The starting design is a 71-residue minibinder that rests two helices and a loop against its target, a response regulator from the Terrabacteria group. All structures and binding outcomes described here are computed, with no affinity measurements behind them.

Target sequence: MKSYKILVADDETSIRTMLEMILSADGHEVISVSDGRETLEYLKNNTPDAILLDVRMPDISGLEICSRVKRVSRLKNVPVILLTAMDDQQTQREAKLARADGIIYKPLSGKNLRTRVRSIIEGTAQGFEPEP

Starting binder sequence: DLNRLRPIGDPAFQRRVFRRLVRVFRKAGFAVTERQIRAAARRFYRENGRAREMTEEQVFLRVMAAIVLTN

Structure prediction before any mutation:
Amino acid sequence: MKSYKILVADDETSIRTMLEMILSADGHEVISVSDGRETLEYLKNNTPDAILLDVRMPDISGLEICSRVKRVSRLKNVPVILLTAMDDQQTQREAKLARADGIIYKPLSGKNLRTRVRSIIEGTAQGFEPEP
Amino acid sequence: DLNRLRPIGDPAFQRRVFRRLVRVFRKAGFAVTERQIRAAARRFYRENGRAREMTEEQVFLRVMAAIVLTN
Repeated sequence: MKSYKILVADDETSIRTMLEMILSADGHEVISVSDGRETLEYLKNNTPDAILLDVRMPDISGLEICSRVKRVSRLKNVPVILLTAMDDQQTQREAKLARADGIIYKPLSGKNLRTRVRSIIEGTAQGFEPEP
Repeated sequence: DLNRLRPIGDPAFQRRVFRRLVRVFRKAGFAVTERQIRAAARRFYRENGRAREMTEEQVFLRVMAAIVLTN
């Protein structure tokens, strides 16, 4: 199975540790950062294979970061996957407007997370749920 | 002290680790019940022996990994 370099941004240390454990167990190289500023700093000089962003971060939202990433030629084709507890139509619409490649809703499971992340990166499944 | 070696059979040690696991999994919104967390922790202690010395952080991370990798 192919391994990817994945940037993970979440402001909760234990969640970052969980995501590192889950994604590393699937063979990926995980770079984790704790806020939006650190996310942008890493992306200044680095191009990961994918970005996994918590929507709610204390300084810059994952939606805003996604929008910025998609405007930069070097980064615009890097898959951006948003993590959120807010499973509603407005959040999904905002993610699509920011040009995110998918959403993963909490509650998380390790098996579902590994499967969803890989399939979104590889383009083998939809990153968003169908609208009613 | 999360970095101090202590016998893992100590009830206070086990209670502190368990409470942290519950808090972390609830904050993360991970799909696991308190009963499942308790079962995973008890399995860990059974398999490793009560007199074995580890830090709270070591035990916390080992039990957390067991839960996230099997669920």

On binder helix 1, V24, F25 and A28 cover target S14, I15 and M18, while K27 forms a salt bridge with target E12. The following loop, G29 to A31, runs along target P107 to G110 and makes backbone hydrogen bonds with target L108. From binder helix 3, L61, M64, A65 and V68 gather around target M21, with contacts extending to target T17, M18 and I22.

## Design 1: A28V+L61A

The pair A28V+L61A ranks lower than the starting design. A28 had nestled against target I15 and M18, and L61 against target M21; now the binder cannot be placed reliably. Valine may crowd the first site or alanine may uncover the second, but their effects cannot be separated.

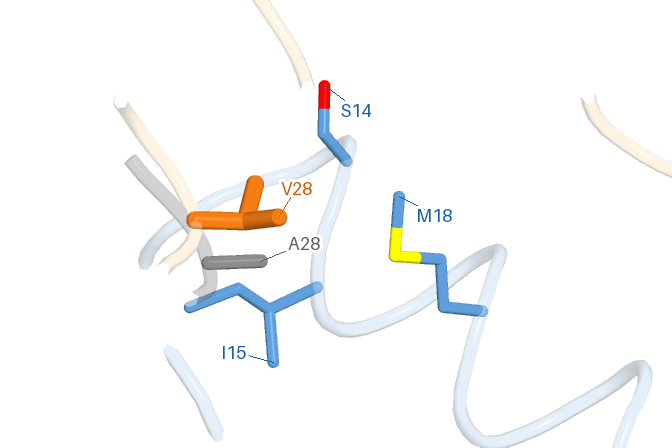
A28V is shown with the old side chain in gray, the new one in orange, and target S14, I15 and M18 in blue. Here and below, any dashes link polar atoms that lie close in one sampled model; some don't hold up in repeat predictions, and the text doesn't count them.

## Design 2: F30E

F30E brings a large predicted loss. The loop phenylalanine lay along target L108, S109 and G110, and without it no dependable binding arrangement emerges. Glutamate probably suffers both from losing the ring's broad surface and from carrying charge into a largely nonpolar site.

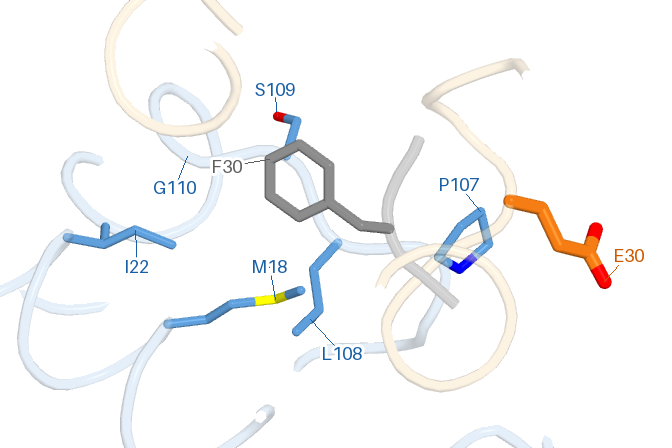
F30E is overlaid on the earlier pose, beside target M18, I22 and P107 to G110.

## Design 3: L69F

The calculation disfavors L69F, in helix 3. Leucine only grazed target M21, I22, A25 and R114, and phenylalanine leaves the binder's placement uncertain. This edge of the interface may lack room for a rigid ring.

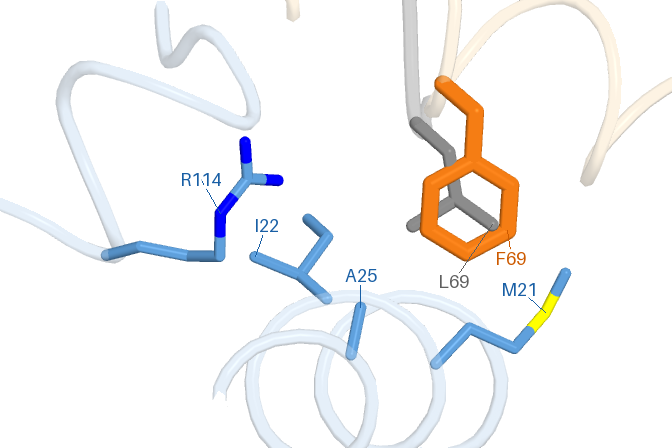
L69F appears near target M21, I22, A25 and R114.

## Design 4: V24N

V24N, in helix 1, gives a predicted gain and becomes the working design. Asparagine keeps valine's contact with target S14 and adds a hydrogen bond, plausibly a better match for a polar serine. Elsewhere, A28 now meets target S14, F30 reaches target M18, and L69 settles against target A25, although K27 loses its salt bridge to target E12.

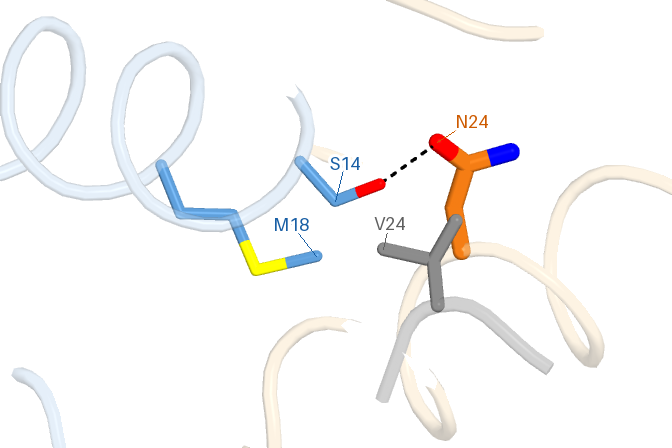
V24N is shown with target S14 and M18.

## Design 5: V68E

With V68E, the binder ranks far lower than the working design. This helix 3 valine sat among target M18, M21 and I22, whereas the variant has no well-defined position. Burying a carboxylate among those hydrophobic side chains would likely strip away its water without compensation.

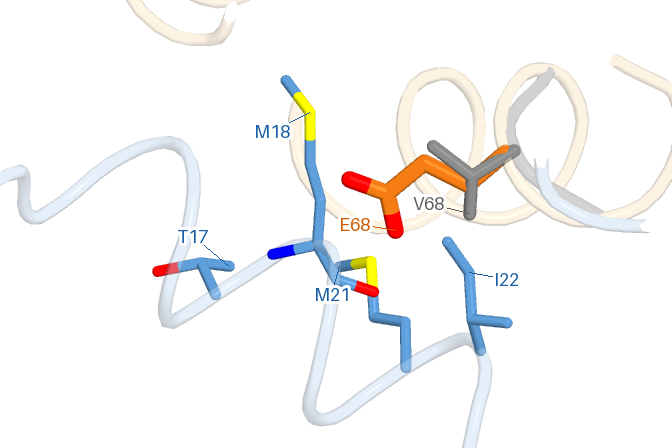
V68E is superimposed on the earlier pose, with target T17, M18, M21 and I22.

## Design 6: A65R

A65R, in helix 3, is favored by the calculation and joins V24N in the working design. Both alanine and arginine contact target M21. Arginine's long hydrocarbon stem may cover the methionine while its charge stays in water, but no new partner explains the gain.

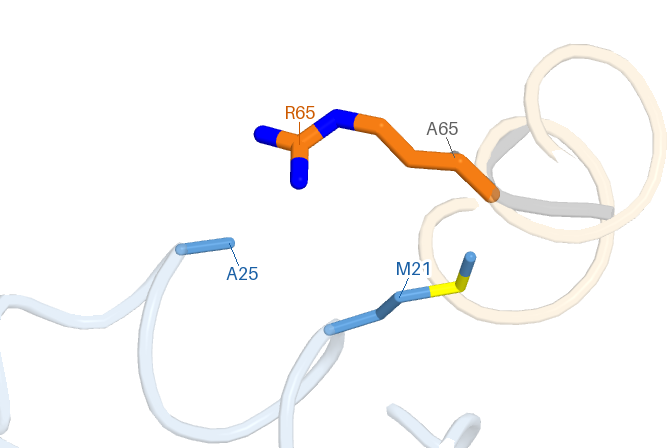
A65R lies beside target M21 and A25.

## Design 7: A28Y

A large predicted loss follows A28Y. Alanine fitted against target S14, I15 and M18, but the tyrosine variant cannot be confidently positioned. Helix 1 probably approaches the target too closely here to admit an aromatic ring.

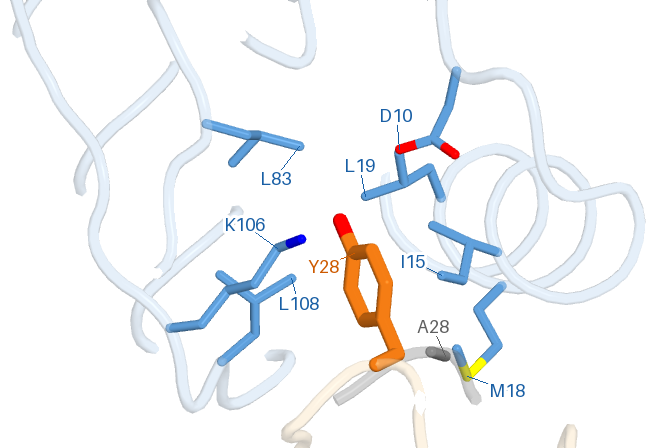
A28Y is drawn among target D10, I15, M18, L19, L83, K106 and L108.

## Design 8: N24A+F30Y

N24A+F30Y ranks higher, and both replacements are carried forward alongside R65. Alanine gives up the hydrogen bond to target S14 and only brushes target S14 and M18. Tyrosine retains the ring's contacts with target M18, I22, L108 and S109 and hydrogen bonds to the backbone of target G110. M64 also regains contact with target T17. The tyrosine's new bond is an attractive explanation, though neither replacement is tested alone.

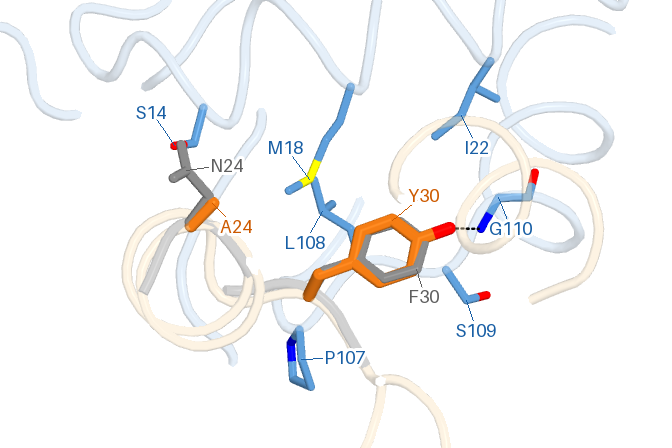
N24A+F30Y is shown with target S14, M18, I22 and P107 to G110.

## Design 9: A31T+T70I

The calculation strongly disfavors A31T+T70I. In the loop, threonine preserves the backbone pairing with target L108 and adds a hydrogen bond to that backbone, but loses alanine's contact with target P107. In helix 3, T70 lightly touched target K111, while isoleucine finds no lasting partner. A28 also parts from target S14. The lost packing may outweigh the added bond, with either replacement potentially responsible.

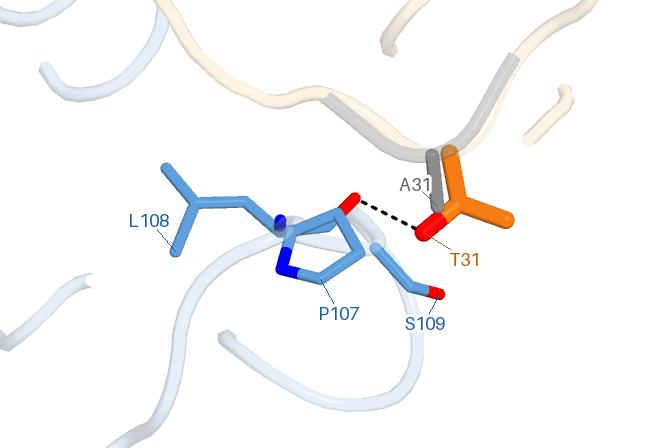
A31T sits alongside target P107, L108 and S109.

## Design 10: R65I

R65I ranks far lower. Arginine rested on target M21, and with isoleucine the complex is no longer reliably modelled. Since alanine was also accommodated here, the trouble may be isoleucine's branching near the helix backbone rather than the missing charge alone.

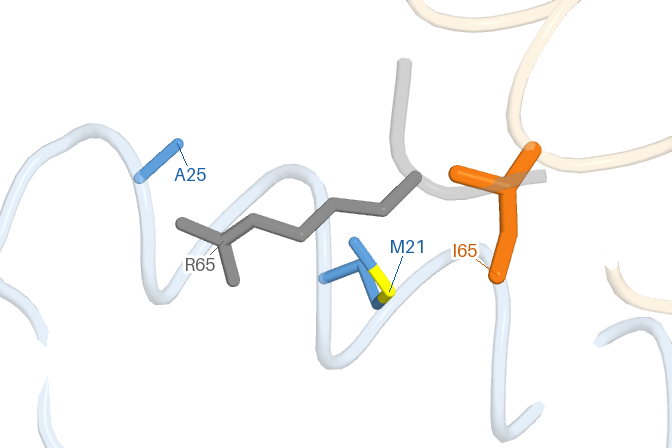
R65I is pictured with target M21 and A25.

## Design 11: K27R+M64E

K27R+M64E produces a large predicted loss. K27 contacted target E12, and M64 spanned target T17, M18 and M21; the variant finds no convincing placement. Arginine conserves the positive charge, so glutamate facing the methionines is the likelier cause, although the pair cannot establish this.

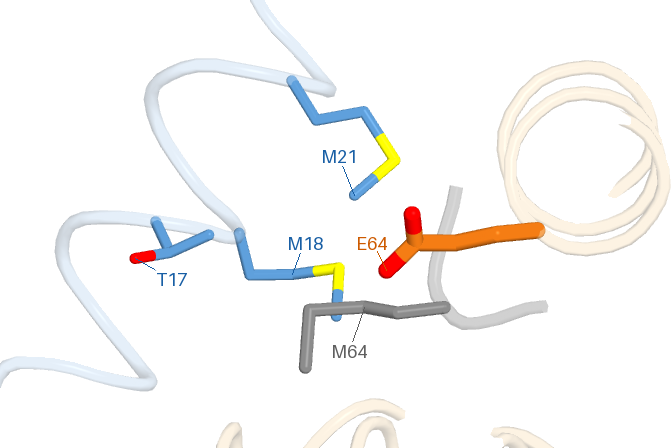
M64E appears with target T17, M18 and M21.

## Design 12: F13L

F13L leaves the ranking essentially unchanged and is not adopted. Neither side chain at this helix 1 position consistently touches the target, which probably explains the indifference.

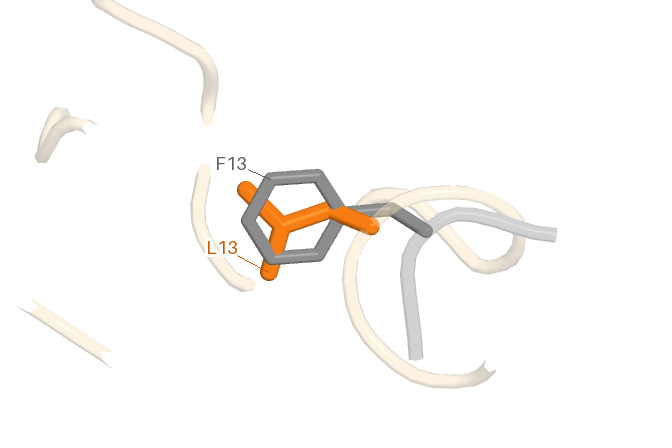
F13L is shown with no target residue near enough to draw.

## Design 13: N48H

The calculation is about neutral toward N48H, so the working design stands. This position lies in helix 2, where neither asparagine nor histidine maintains contact with the target.

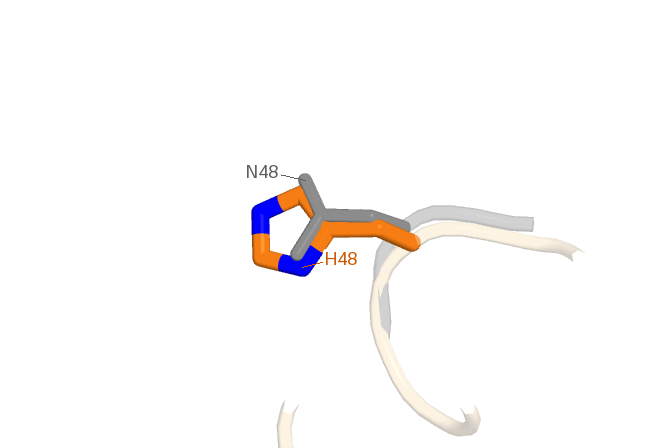
N48H appears without target residues, none being close enough.

## Design 14: A28S

A28S is strongly disfavored by the calculation. Serine still meets target I15 and M18 but loses alanine's contact with target S14. The size change is small, suggesting that a hydroxyl is costly in this snug, mostly nonpolar site. Together with the tyrosine result, this points to limits on both polarity and bulk.

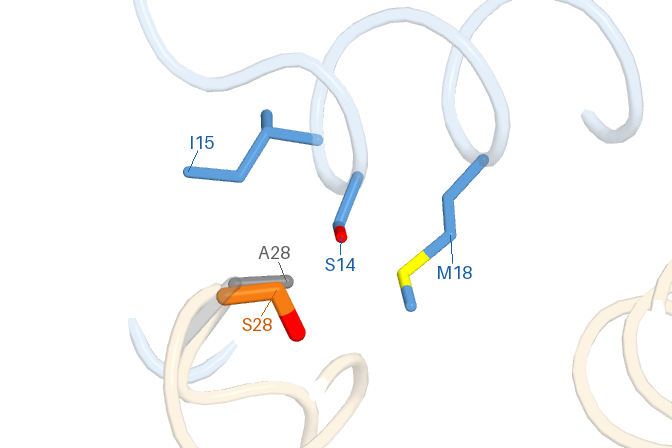
A28S is drawn beside target S14, I15 and M18.

## Design 15: A24V+N71F

For A24V+N71F, the result is a predicted loss. Valine makes firmer contact with target S14 than alanine did. At the binder's end, F71 keeps the backbone hydrogen bond with target G110 and adds one from its backbone to target S109. However, A28 loses target S14, and Y30 loses target M18 and I22. Either replacement may have disturbed the central packing.

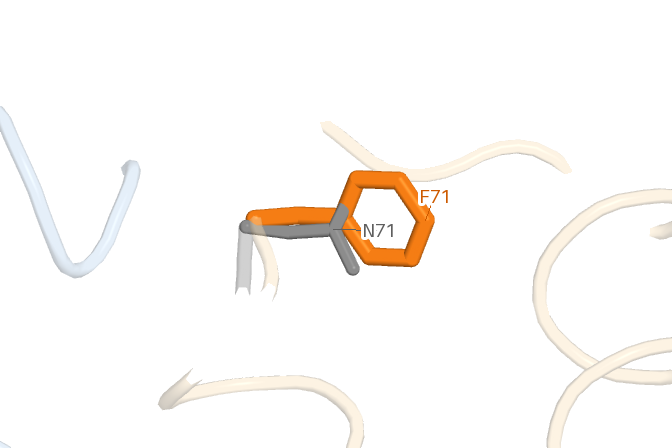
N71F is shown with no target residue within drawing range.

## Design 16: R65H+V68L

R65H+V68L ranks far lower than the working design. Both helix 3 positions keep their partners: target M21 for histidine, and target M18, M21 and I22 for leucine. Yet A28 separates from target S14, Y30 from target I22, and M64 from target T17. The longer leucine or the histidine ring may shift the binder enough to loosen its other contacts.

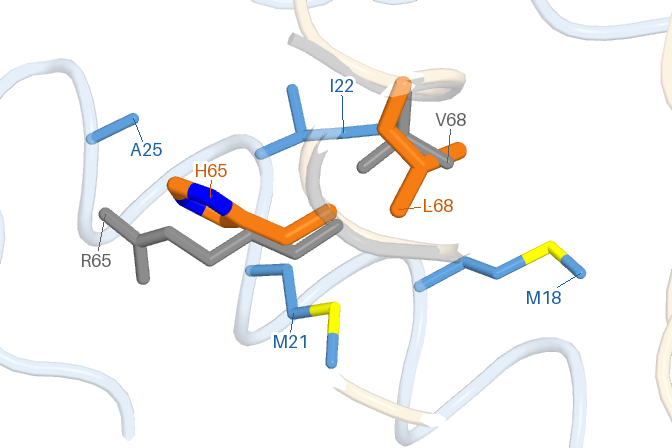
R65H+V68L is pictured with target M18, M21, I22 and A25.

## The resulting binder

The best binder is design 8, which carries V24A+F30Y+A65R relative to the start and shows a large predicted gain over it.

Final binder sequence: DLNRLRPIGDPAFQRRVFRRLVRAFRKAGYAVTERQIRAAARRFYRENGRAREMTEEQVFLRVMRAIVLTN

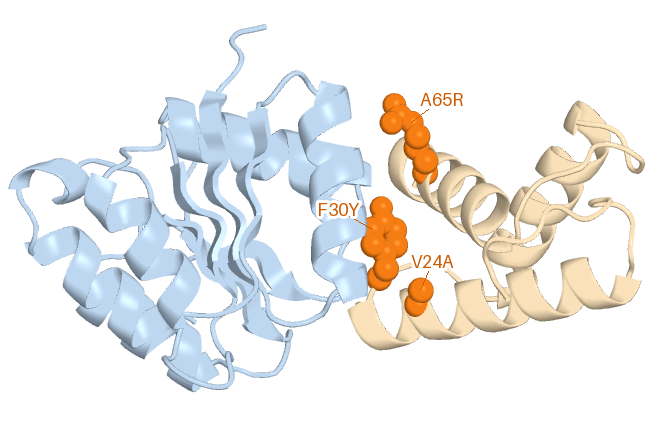
The final complex shows the target in pale blue and the binder in pale orange, with side chains that differ from the start as orange spheres.

The predictions favor a binder that closely covers the target's hydrophobic I15, M18, M21 and I22 while pairing its loop backbone, at G29 and A31, with target L108. They favor small, nonpolar alanine at binder position 28 and an aromatic ring at 30, where tyrosine can also bond to the backbone of target G110. On helix 3, the preferred arrangement has hydrophobic L61, M64 and V68, with arginine at 65. At position 24, asparagine outranks valine, and alanine serves in combination with Y30.

The calculations argue against bulk or polarity at binder position 28, glutamate at 30 or 68 and probably 64, isoleucine at 65, and phenylalanine at 69. They also caution against added hydrogen bonds that come at the expense of close packing on the target's helix.